# Side-chain substitutions in a minibinder against a Chlorella rhodanese domain-containing protein

Target, a rhodanese domain-containing protein from the Chlorella clade: MSTTAAVGLLAPARVKALLRGAEGGEDKVLVIDVRDSDFAGGHIRGAVNIAAETFCDDNRVDELVALCQGMDTVVLHCFLSQQRGPFCAQRLAERMEEAGGAHPEVCVMAGGWRRFRRELKEDDYDLVEDYVD

Starting minibinder, 71 residues: QPFDLKKMFKEVGDPEEYFRTLLFFIEFRTRLFKLMESGEDPFFDEEEKKEIRATYEELMELEAEFLKENQ

This is the structural model for those sequences.
Amino acid sequence: MSTTAAVGLLAPARVKALLRGAEGGEDKVLVIDVRDSDFAGGHIRGAVNIAAETFCDDNRVDELVALCQGMDTVVLHCFLSQQRGPFCAQRLAERMEEAGGAHPEVCVMAGGWRRFRRELKEDDYDLVEDYVD
Amino acid sequence: QPFDLKKMFKEVGDPEEYFRTLLFFIEFRTRLFKLMESGEDPFFDEEEKKEIRATYEELMELEAEFLKENQ
């Protein structure tokens, strides 16, 4: 029986720090937002929106593994990051390990979009797109 | 939108992948519970804690059902 792939957990503040570090040419970060009907209302700048159902298809997940090549960290989240986000992160991490070679750290953003939005400060609004207050 | 855990796991057709995914969720939730109990829990407010506890109970029911059907 295979071991479960490792998936990290990051608070929204750490995700903000990663996004700010990437602006300065530090580690490369990709955010994958797995919301579907609840995606409206704003999202993290540069996030790729891929509905969680996509992660049930091995071929589709393998395409995402390729998309993540060259990243240092991939952060997944949904609205709450309690079900969809962790599921997708686990699927992605498993397929990355099966593909072999070096791969990014795969993490879930705790609290999801709800928490990230709630913790936005005045200087943080450049980190979101399509935001509706 | 209500999260539909059973629907999501139904899309994972292979029983071994279903069970491995279920175990991941249980381990992930256990880690969340430990964070919530530590007294150094900056991650979760009370609404989130209530949600996490309810979800964990649901996962434990799914595990029990799977084990009965796939001994």
């Amino acid at each position: 029986m295979s071991t479960t792939a490792a998936v990290g957990l990051l608070a929204p503040a750490r995700v903000k720090a990663l996004l700010r570090g990437a602006e300065g040419g530090e580690d490369k970060v990709l955010v994958i937002d797995v919301r579907d009907s609840d995606f409206a209302g704003g999202h993290i700048r540069g996030a790729v929106n891929i509905a969680a159902e996509t992660f049930c298809d091995d071929n589709r997940v393998d395409e995402l593994v390729a998309l993540c090549q060259g990243m240092d960290t991939v952060v997944l989240h949904c609205f709450l990051s309690q079900q969809r986000g962790p599921f997708c992160a686990q699927r992605l991490a498993e397929r990355m390990e099966e593909a072999g070679g070096a791969h990014p750290e795969v993490c879930v953003m705790a609290g999801g979009w709800r928490r990230f939005r709630r913790e936005l400060k005045e200087d943080d609004y450049d980190l979101v797109e399509d935001y509706v207050d | 939108q209500p999260f539909d855990l059973k629907k999501m796991f139904k899309e994972v057709g292979d029983p071994e992948e279903y069970f491995r995914t279920l175990l991941f969720f249980i381990e992930f939730r256990t880690r969340l519970f430990k964070l919530m109990e530590s007294g150094e829990d900056p991650f979760f407010d009370e609404e989130e804690k209530k949600e996490i506890r309810a979800t964990y109970e649901e996962l434990m029911e799914l595990e029990a059902e799977f084990l009965k059907e796939n001994q």

The site centred on a target helix bearing Pro86, Phe87, Gln90 and Arg91, with Gln82 and Gln83 in the preceding loop. It extended over nonpolar Val7, Leu9 and Val108 to a basic patch of Arg114, Arg115 and Arg118. The binder's first two helices met the central region, while the following loop and helix 3 faced the basic patch.

All structures and binding effects described here were computed by a structure prediction model, and none was measured in a laboratory.

## Trial 1. Glu27 to Pro

Binder Glu27, in helix 2, only grazed target Thr4. With Pro in its place, predicted affinity decreased sharply, and the binder could not be placed reliably. Proline lacks a backbone amide hydrogen and probably disrupted the helix.

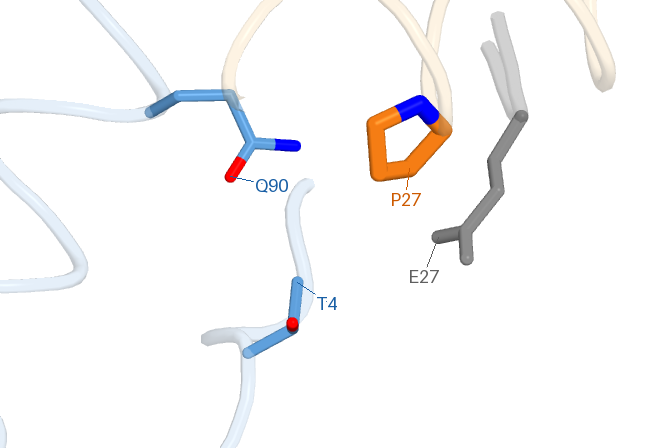
Binder Glu27 to Pro near target Thr4 and Gln90, with the old side chain gray, the new one orange and target residues blue. Here and below, any dashes link polar atoms that lie close in one sampled model; a bond that most other predictions lack is treated as absent in the text.

## Trial 2. Glu17 to Tyr

Glu17, in binder helix 2, formed a salt bridge with target Arg91 but lay near the like-charged Asp58. Changing it to Tyr left predicted affinity about the same. Tyr17 hydrogen-bonded to Arg91 and packed against target Arg91 and Glu94, while binder Glu11 and Val12 lost packing. Gains and losses may have cancelled.

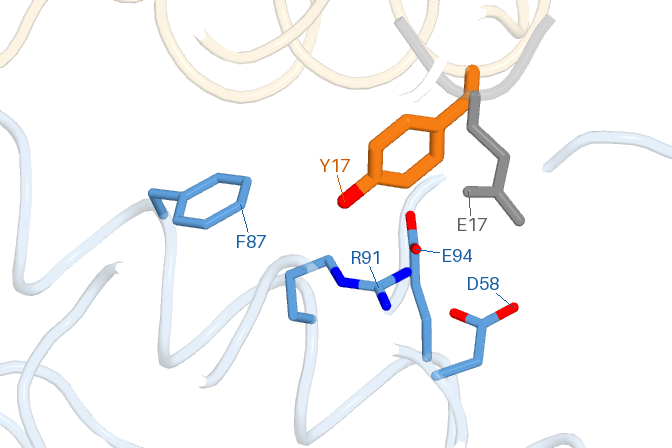
Binder Glu17 to Tyr, with target Asp58, Phe87, Arg91 and Glu94.

## Trial 3. Thr21 to Tyr, Glu48 to Tyr and Glu51 to Leu

Binder Thr21, in helix 2, rested on target Phe87. In helix 3, Glu48 paired with target Arg115, and Glu51 with target Arg114 and Gln82. The variant came out behind in the prediction. Tyr21 left Phe87 for target Gln90, Arg91 and Glu94, Tyr48 engaged target Leu80, Gln82 and Gly111, and Leu51 made little contact. The lost salt bridges may have outweighed the new packing, although no substitution was tested alone.

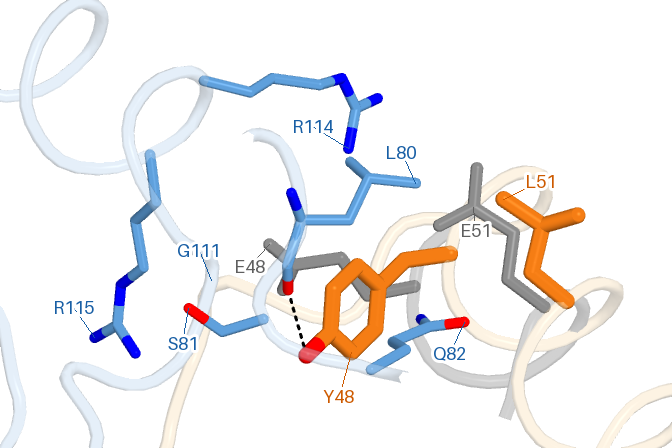
Binder Glu48 to Tyr and Glu51 to Leu, with target Leu80, Gln82, Arg114 and Arg115.

## Trial 4. Leu5 to Asp

Leu5, in binder helix 1, lay against target Gln83. The Asp variant was expected to be a weaker binder and had no dependable placement. A short, charged side chain probably could not replace leucine's packing.

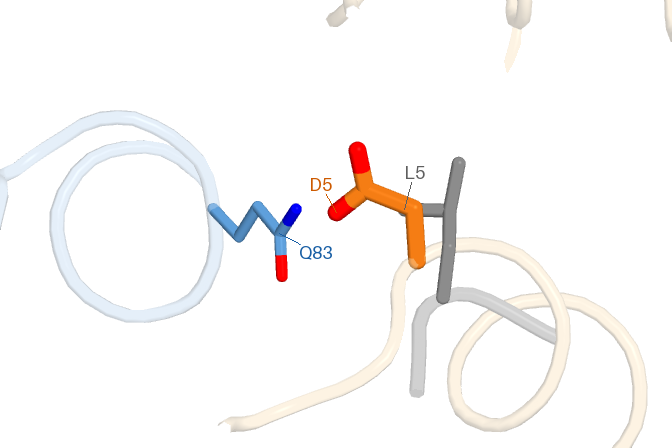
Binder Leu5 to Asp beside target Gln83.

## Trial 5. Phe24 to Ile, Arg31 to Trp and Phe43 to Met

In binder helix 2, Phe24 contacted target Thr4, Val7, Pro86 and Gln90, and Arg31 hydrogen-bonded to the Val7 backbone. Binder loop residue Phe43 touched target Ala11, Ala110 and Arg115. Predicted affinity decreased when all three were replaced. The modelled complex was too uncertain to show which change was responsible.

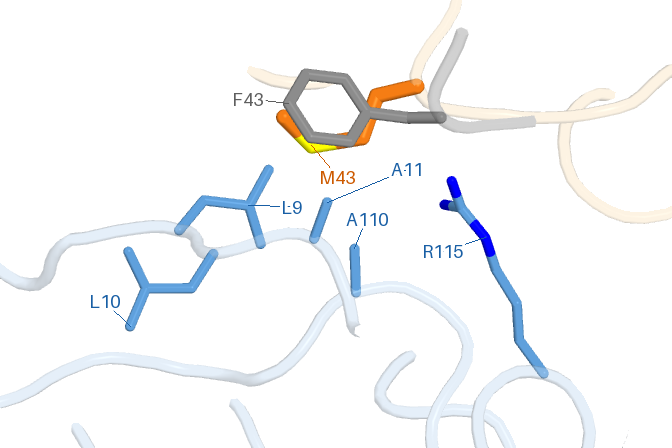
Binder Phe43 to Met, with target Leu9, Ala11, Ala110 and Arg115.

## Trial 6. Phe9 to Tyr

Phe9, in binder helix 1, brushed target Phe87. The Tyr variant came out about level in the prediction. Tyr9 made no persistent target contact, suggesting that the added hydroxyl found no useful partner.

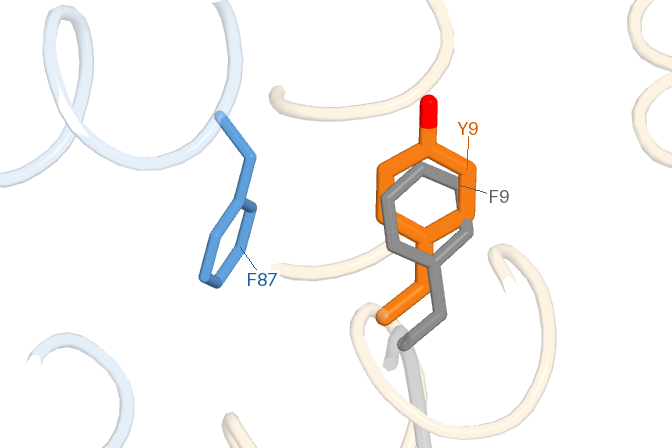
Binder Phe9 to Tyr beside target Phe87.

## Trial 7. Phe43 to Leu

Binder Phe43 packed against target Ala11 and Ala110, and its backbone hydrogen-bonded to target Arg115. Predicted affinity was essentially unchanged with Leu. The backbone bond survived and Leu43 touched target Ala11 and Pro12, so the aromatic ring appeared dispensable.

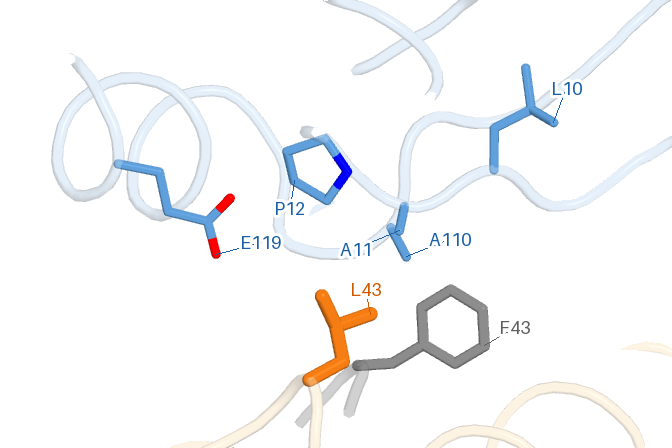
Binder Phe43 to Leu, with target Ala11, Pro12 and Ala110.

## Trial 8. Phe3 to Ser and Arg29 to Tyr

Phe3, near the binder's N terminus, contacted target Gln83 and Arg84. Arg29, in helix 2, packed against target Gln82 and hydrogen-bonded to its backbone. The double substitution came out far ahead in the prediction and became the best design so far.

Ser3 made no lasting contact, Tyr29 reproduced the arginine's interactions, and binder Met8 and Val12 gained packing against target Gln83 and Arg91, respectively. Helix 1 may have settled better, or removing a positive charge may have suited this arginine-rich site. Neither substitution could be credited separately.

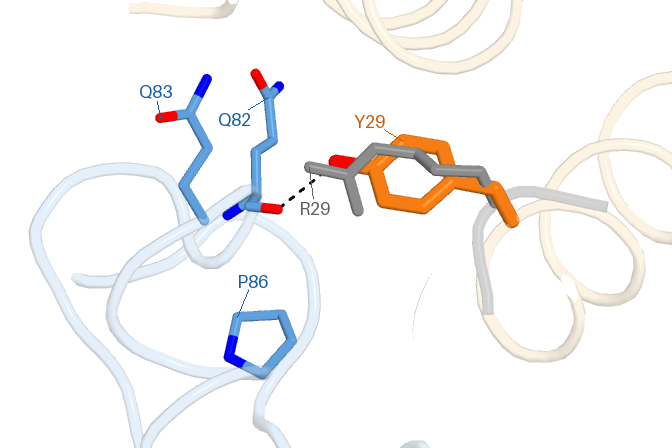
Binder Arg29 to Tyr, with target Gln82, Gln83 and Pro86.

## Trial 9. Met8 to Val

Met8, in binder helix 1, spanned target Gln83 and Phe87. With Val, predicted affinity decreased relative to the best design so far. Val8 reached only Phe87, and binder Val12 and Leu32 lost contacts. A short, β-branched side chain probably suited this helical position poorly.

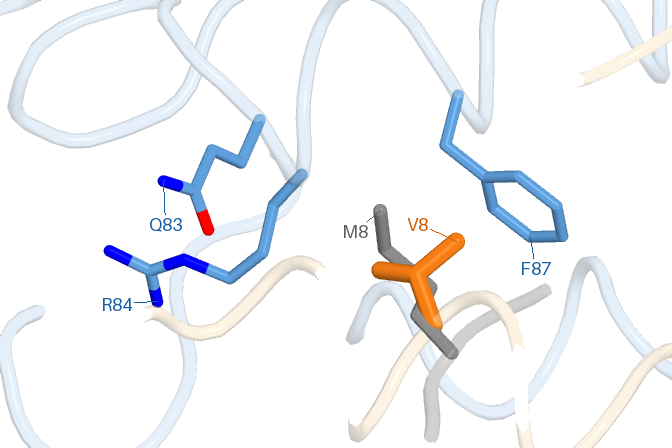
Binder Met8 to Val, with target Gln83, Arg84 and Phe87.

## Trial 10. Gln1 to Arg and Phe24 to Tyr

The backbone of binder Gln1 hydrogen-bonded to target Gln83, while Phe24 sat among target Thr4, Val7, Pro86 and Gln90. This pair of substitutions was expected to give a weaker binder. Arg1 found no stable partner, and Tyr24 lost Val7 and Pro86. The hydroxyl may have displaced the ring from these nonpolar residues, though Arg1 could also have contributed.

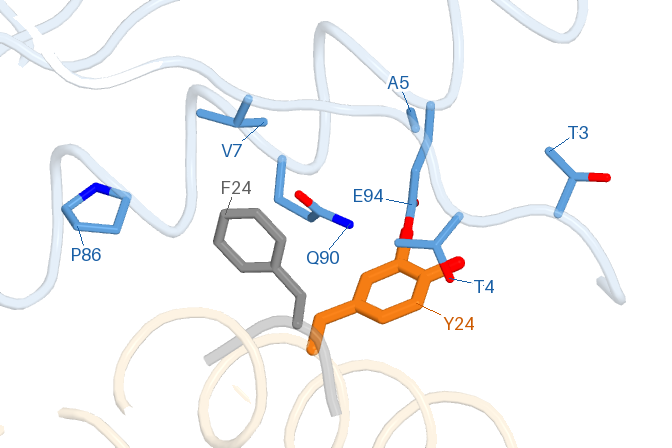
Binder Phe24 to Tyr, with target Thr4, Val7, Pro86 and Gln90.

## Trial 11. Phe25 to Trp

Phe25, in binder helix 2, nestled against target Gln83, Pro86 and Phe87. The Trp variant fell far behind in the prediction, with no credible bound arrangement. The larger indole probably did not fit this central position.

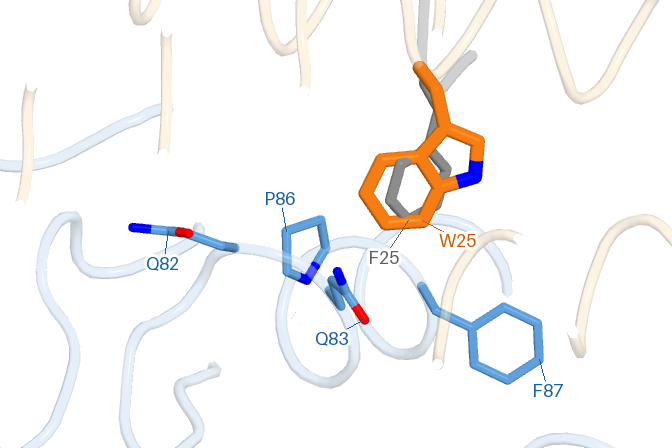
Binder Phe25 to Trp, with target Gln83, Pro86 and Phe87.

## Trial 12. Tyr29 to His

Binder Tyr29 lay against target Gln82 and hydrogen-bonded to its backbone. Substituting His decreased predicted affinity. The smaller ring kept the hydrogen bond but lost the packing, which suggested that the bond was only part of tyrosine's contribution.

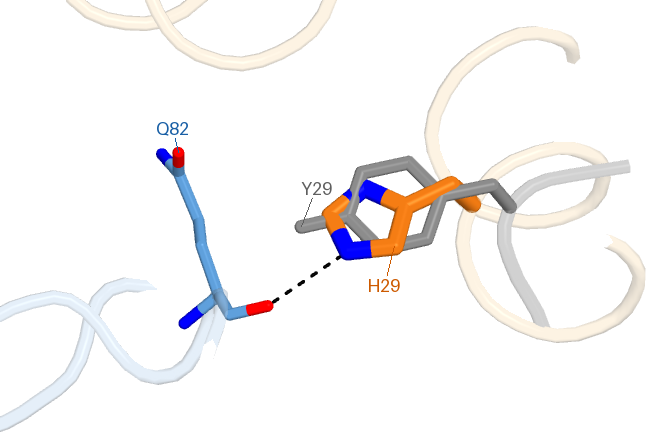
Binder Tyr29 to His beside target Gln82.

## Trial 13. Met8 to Phe, Leu35 to Ile and Phe43 to Pro

Binder Met8 contacted target Gln83 and Phe87, Leu35 in helix 2 skimmed target Leu9, and Phe43 covered target Ala11 and Ala110. The combination came out behind in the prediction. Phe8 retained only Phe87, Ile35 stayed peripheral, and Pro43 kept just the backbone bond to target Arg115. These contacts did not single out a cause.

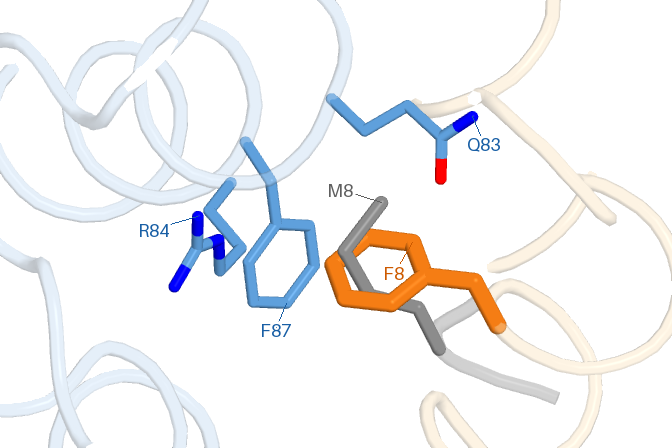
Binder Met8 to Phe, with target Gln83, Arg84 and Phe87.

## Trial 14. Val12 to Pro and Phe24 to Leu

Val12, in binder helix 1, touched target Phe87 and Arg91, and Phe24 occupied the patch around target Val7 and Pro86. A large decrease in predicted affinity followed, and no reliable complex emerged. Proline may have distorted helix 1, leucine may have underfilled the ring's space, or both.

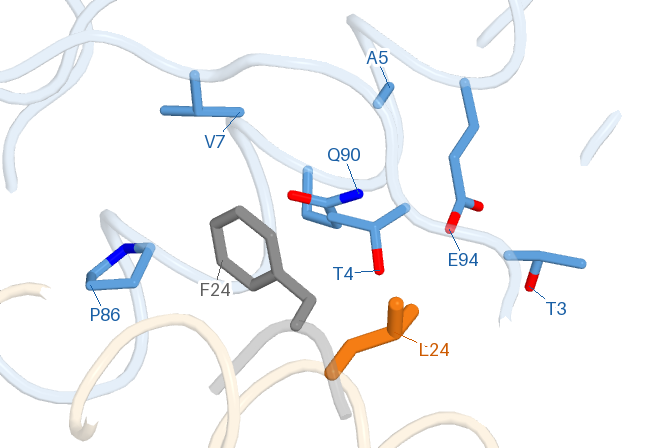
Binder Phe24 to Leu, with target Thr4, Val7, Pro86 and Gln90.

## Trial 15. Phe43 to Gly

Binder Phe43 still contacted target Ala11, Ala110 and Arg115. The Gly variant was expected to be a stronger binder and was carried forward. The Gly43 backbone hydrogen-bonded to target Arg118, and binder Asp41 replaced Glu48 as the salt-bridge partner of Arg115. Glycine's flexibility may have let the loop fit the basic patch better.

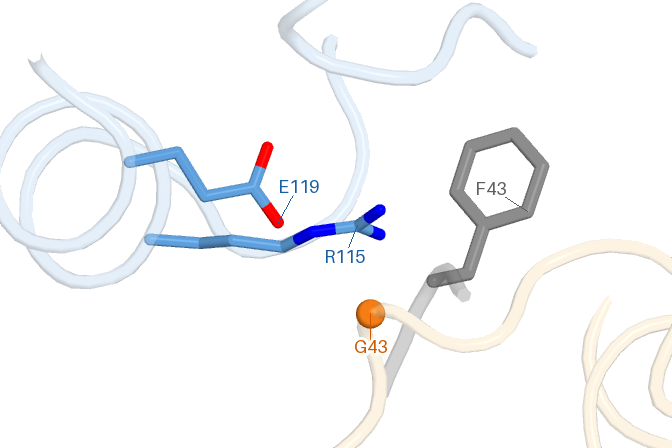
Binder Phe43 to Gly near target Arg115 and Glu119, with the earlier binder superimposed on the new pose.

## Trial 16. Asp41 to Glu, Glu47 to Tyr and Glu48 to Gln

Binder Asp41, in the loop, and Glu47 and Glu48, in helix 3, formed salt bridges with target Arg115, Arg114 and Arg118, respectively. Replacing them hardly moved predicted affinity. Glu41 paired with target Arg14, Tyr47 packed against target Leu80 and Arg114, and Gln48 made only glancing contacts. The new interactions possibly offset the lost charge pairs.

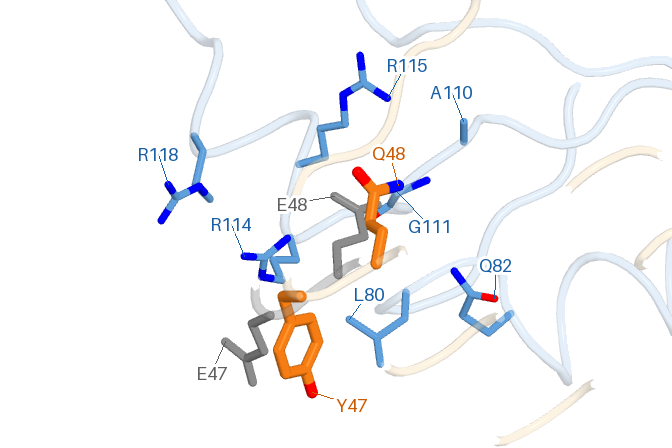
Binder Glu47 to Tyr and Glu48 to Gln, with target Leu80, Arg114, Arg115 and Arg118.

## Trial 17. Asp41 to Glu

Binder Asp41, the partner of target Arg115, was next changed to Glu alone. The prediction put this variant on a par with the best design so far. Glu41 lay against target Arg14 instead, suggesting that the original salt bridge was not essential.

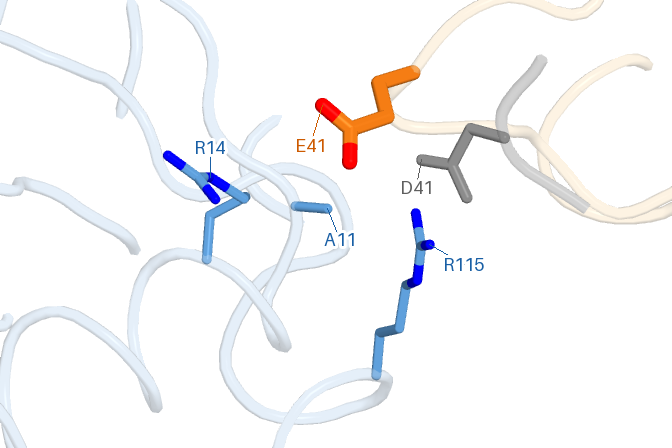
Binder Asp41 to Glu, with target Ala11, Arg14 and Arg115.

## Trial 18. Thr21 to Met

Thr21, in binder helix 2, packed only against target Phe87. Predicted affinity increased with Met, and the substitution was kept. Met21 held Phe87 while also reaching target Gln90 and Arg91. Its flexible chain probably extended the packing without giving up Phe87, which Tyr21 had left in trial 3.

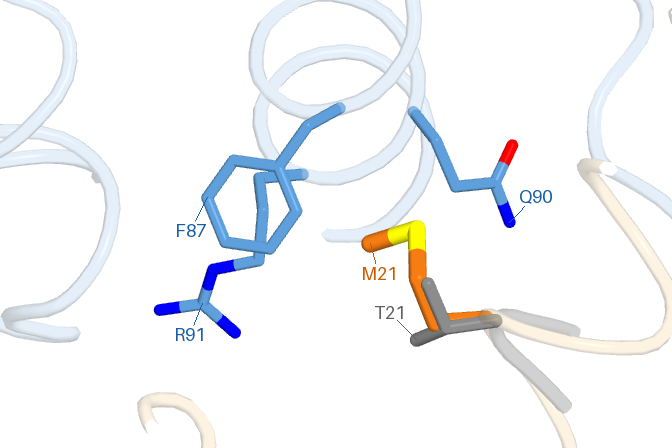
Binder Thr21 to Met, with target Phe87, Gln90 and Arg91.

## Trial 19. Met8 to Leu, Val12 to Leu and Phe28 to Tyr

Binder Met8 touched target Gln83 and Phe87, Val12 touched Phe87, and Phe28 in helix 2 contacted target Leu9, Pro86 and Val108. The variant came out ahead in the prediction, and all three substitutions were retained.

Leu8 packed against target Ala52, Arg84 and Phe87, Leu12 stayed on Phe87, and Tyr28 kept only Pro86. Binder Asp4 gained a salt bridge to Arg84. Better seating of helix 1 may have outweighed the losses around Leu9, but the individual contributions were unresolved.

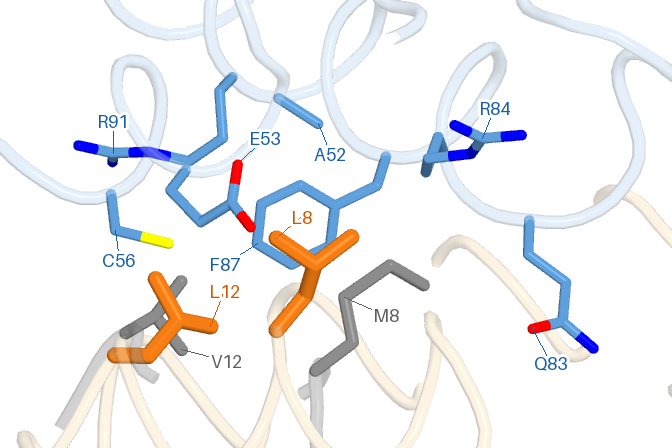
Binder Met8 to Leu and Val12 to Leu, with target Ala52, Gln83, Arg84 and Phe87.

## Final design and target preferences

The best design overall: QPSDLKKLFKELGDPEEYFRMLLFFIEYYTRLFKLMESGEDPGFDEEEKKEIRATYEELMELEAEFLKENQ

It carried Phe3 to Ser, Met8 to Leu, Val12 to Leu, Thr21 to Met, Phe28 to Tyr, Arg29 to Tyr and Phe43 to Gly. Its interface was modelled with confidence, and it was expected to be a much stronger binder than the starting design.

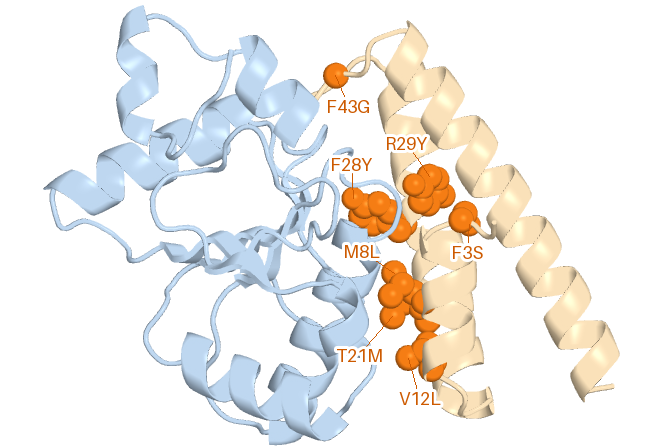
The final complex, with the target pale blue, the binder pale orange and side chains that differ from the start as orange spheres.

The predictions favored nonpolar packing around target Pro86 and Phe87, supplied by binder Phe24, Phe25 and a flexible Met21. Leu8, Leu12 and Tyr28 were favored as a group. At the target's Gln82–Gln83 loop, binder Leu5 was preferred to Asp, and Tyr29 to His.

Facing the basic patch, the predictions favored Gly at binder position 43. Binder Asp45, Glu48 and Glu51 paired with target Arg118, Arg115 and Arg114 in the final model, although such salt bridges appeared partly replaceable.

The predictions argued against proline within the binder's helices, a larger ring at position 25 and Val at position 8. Every variant that replaced Phe24 also came out behind, though always alongside other substitutions.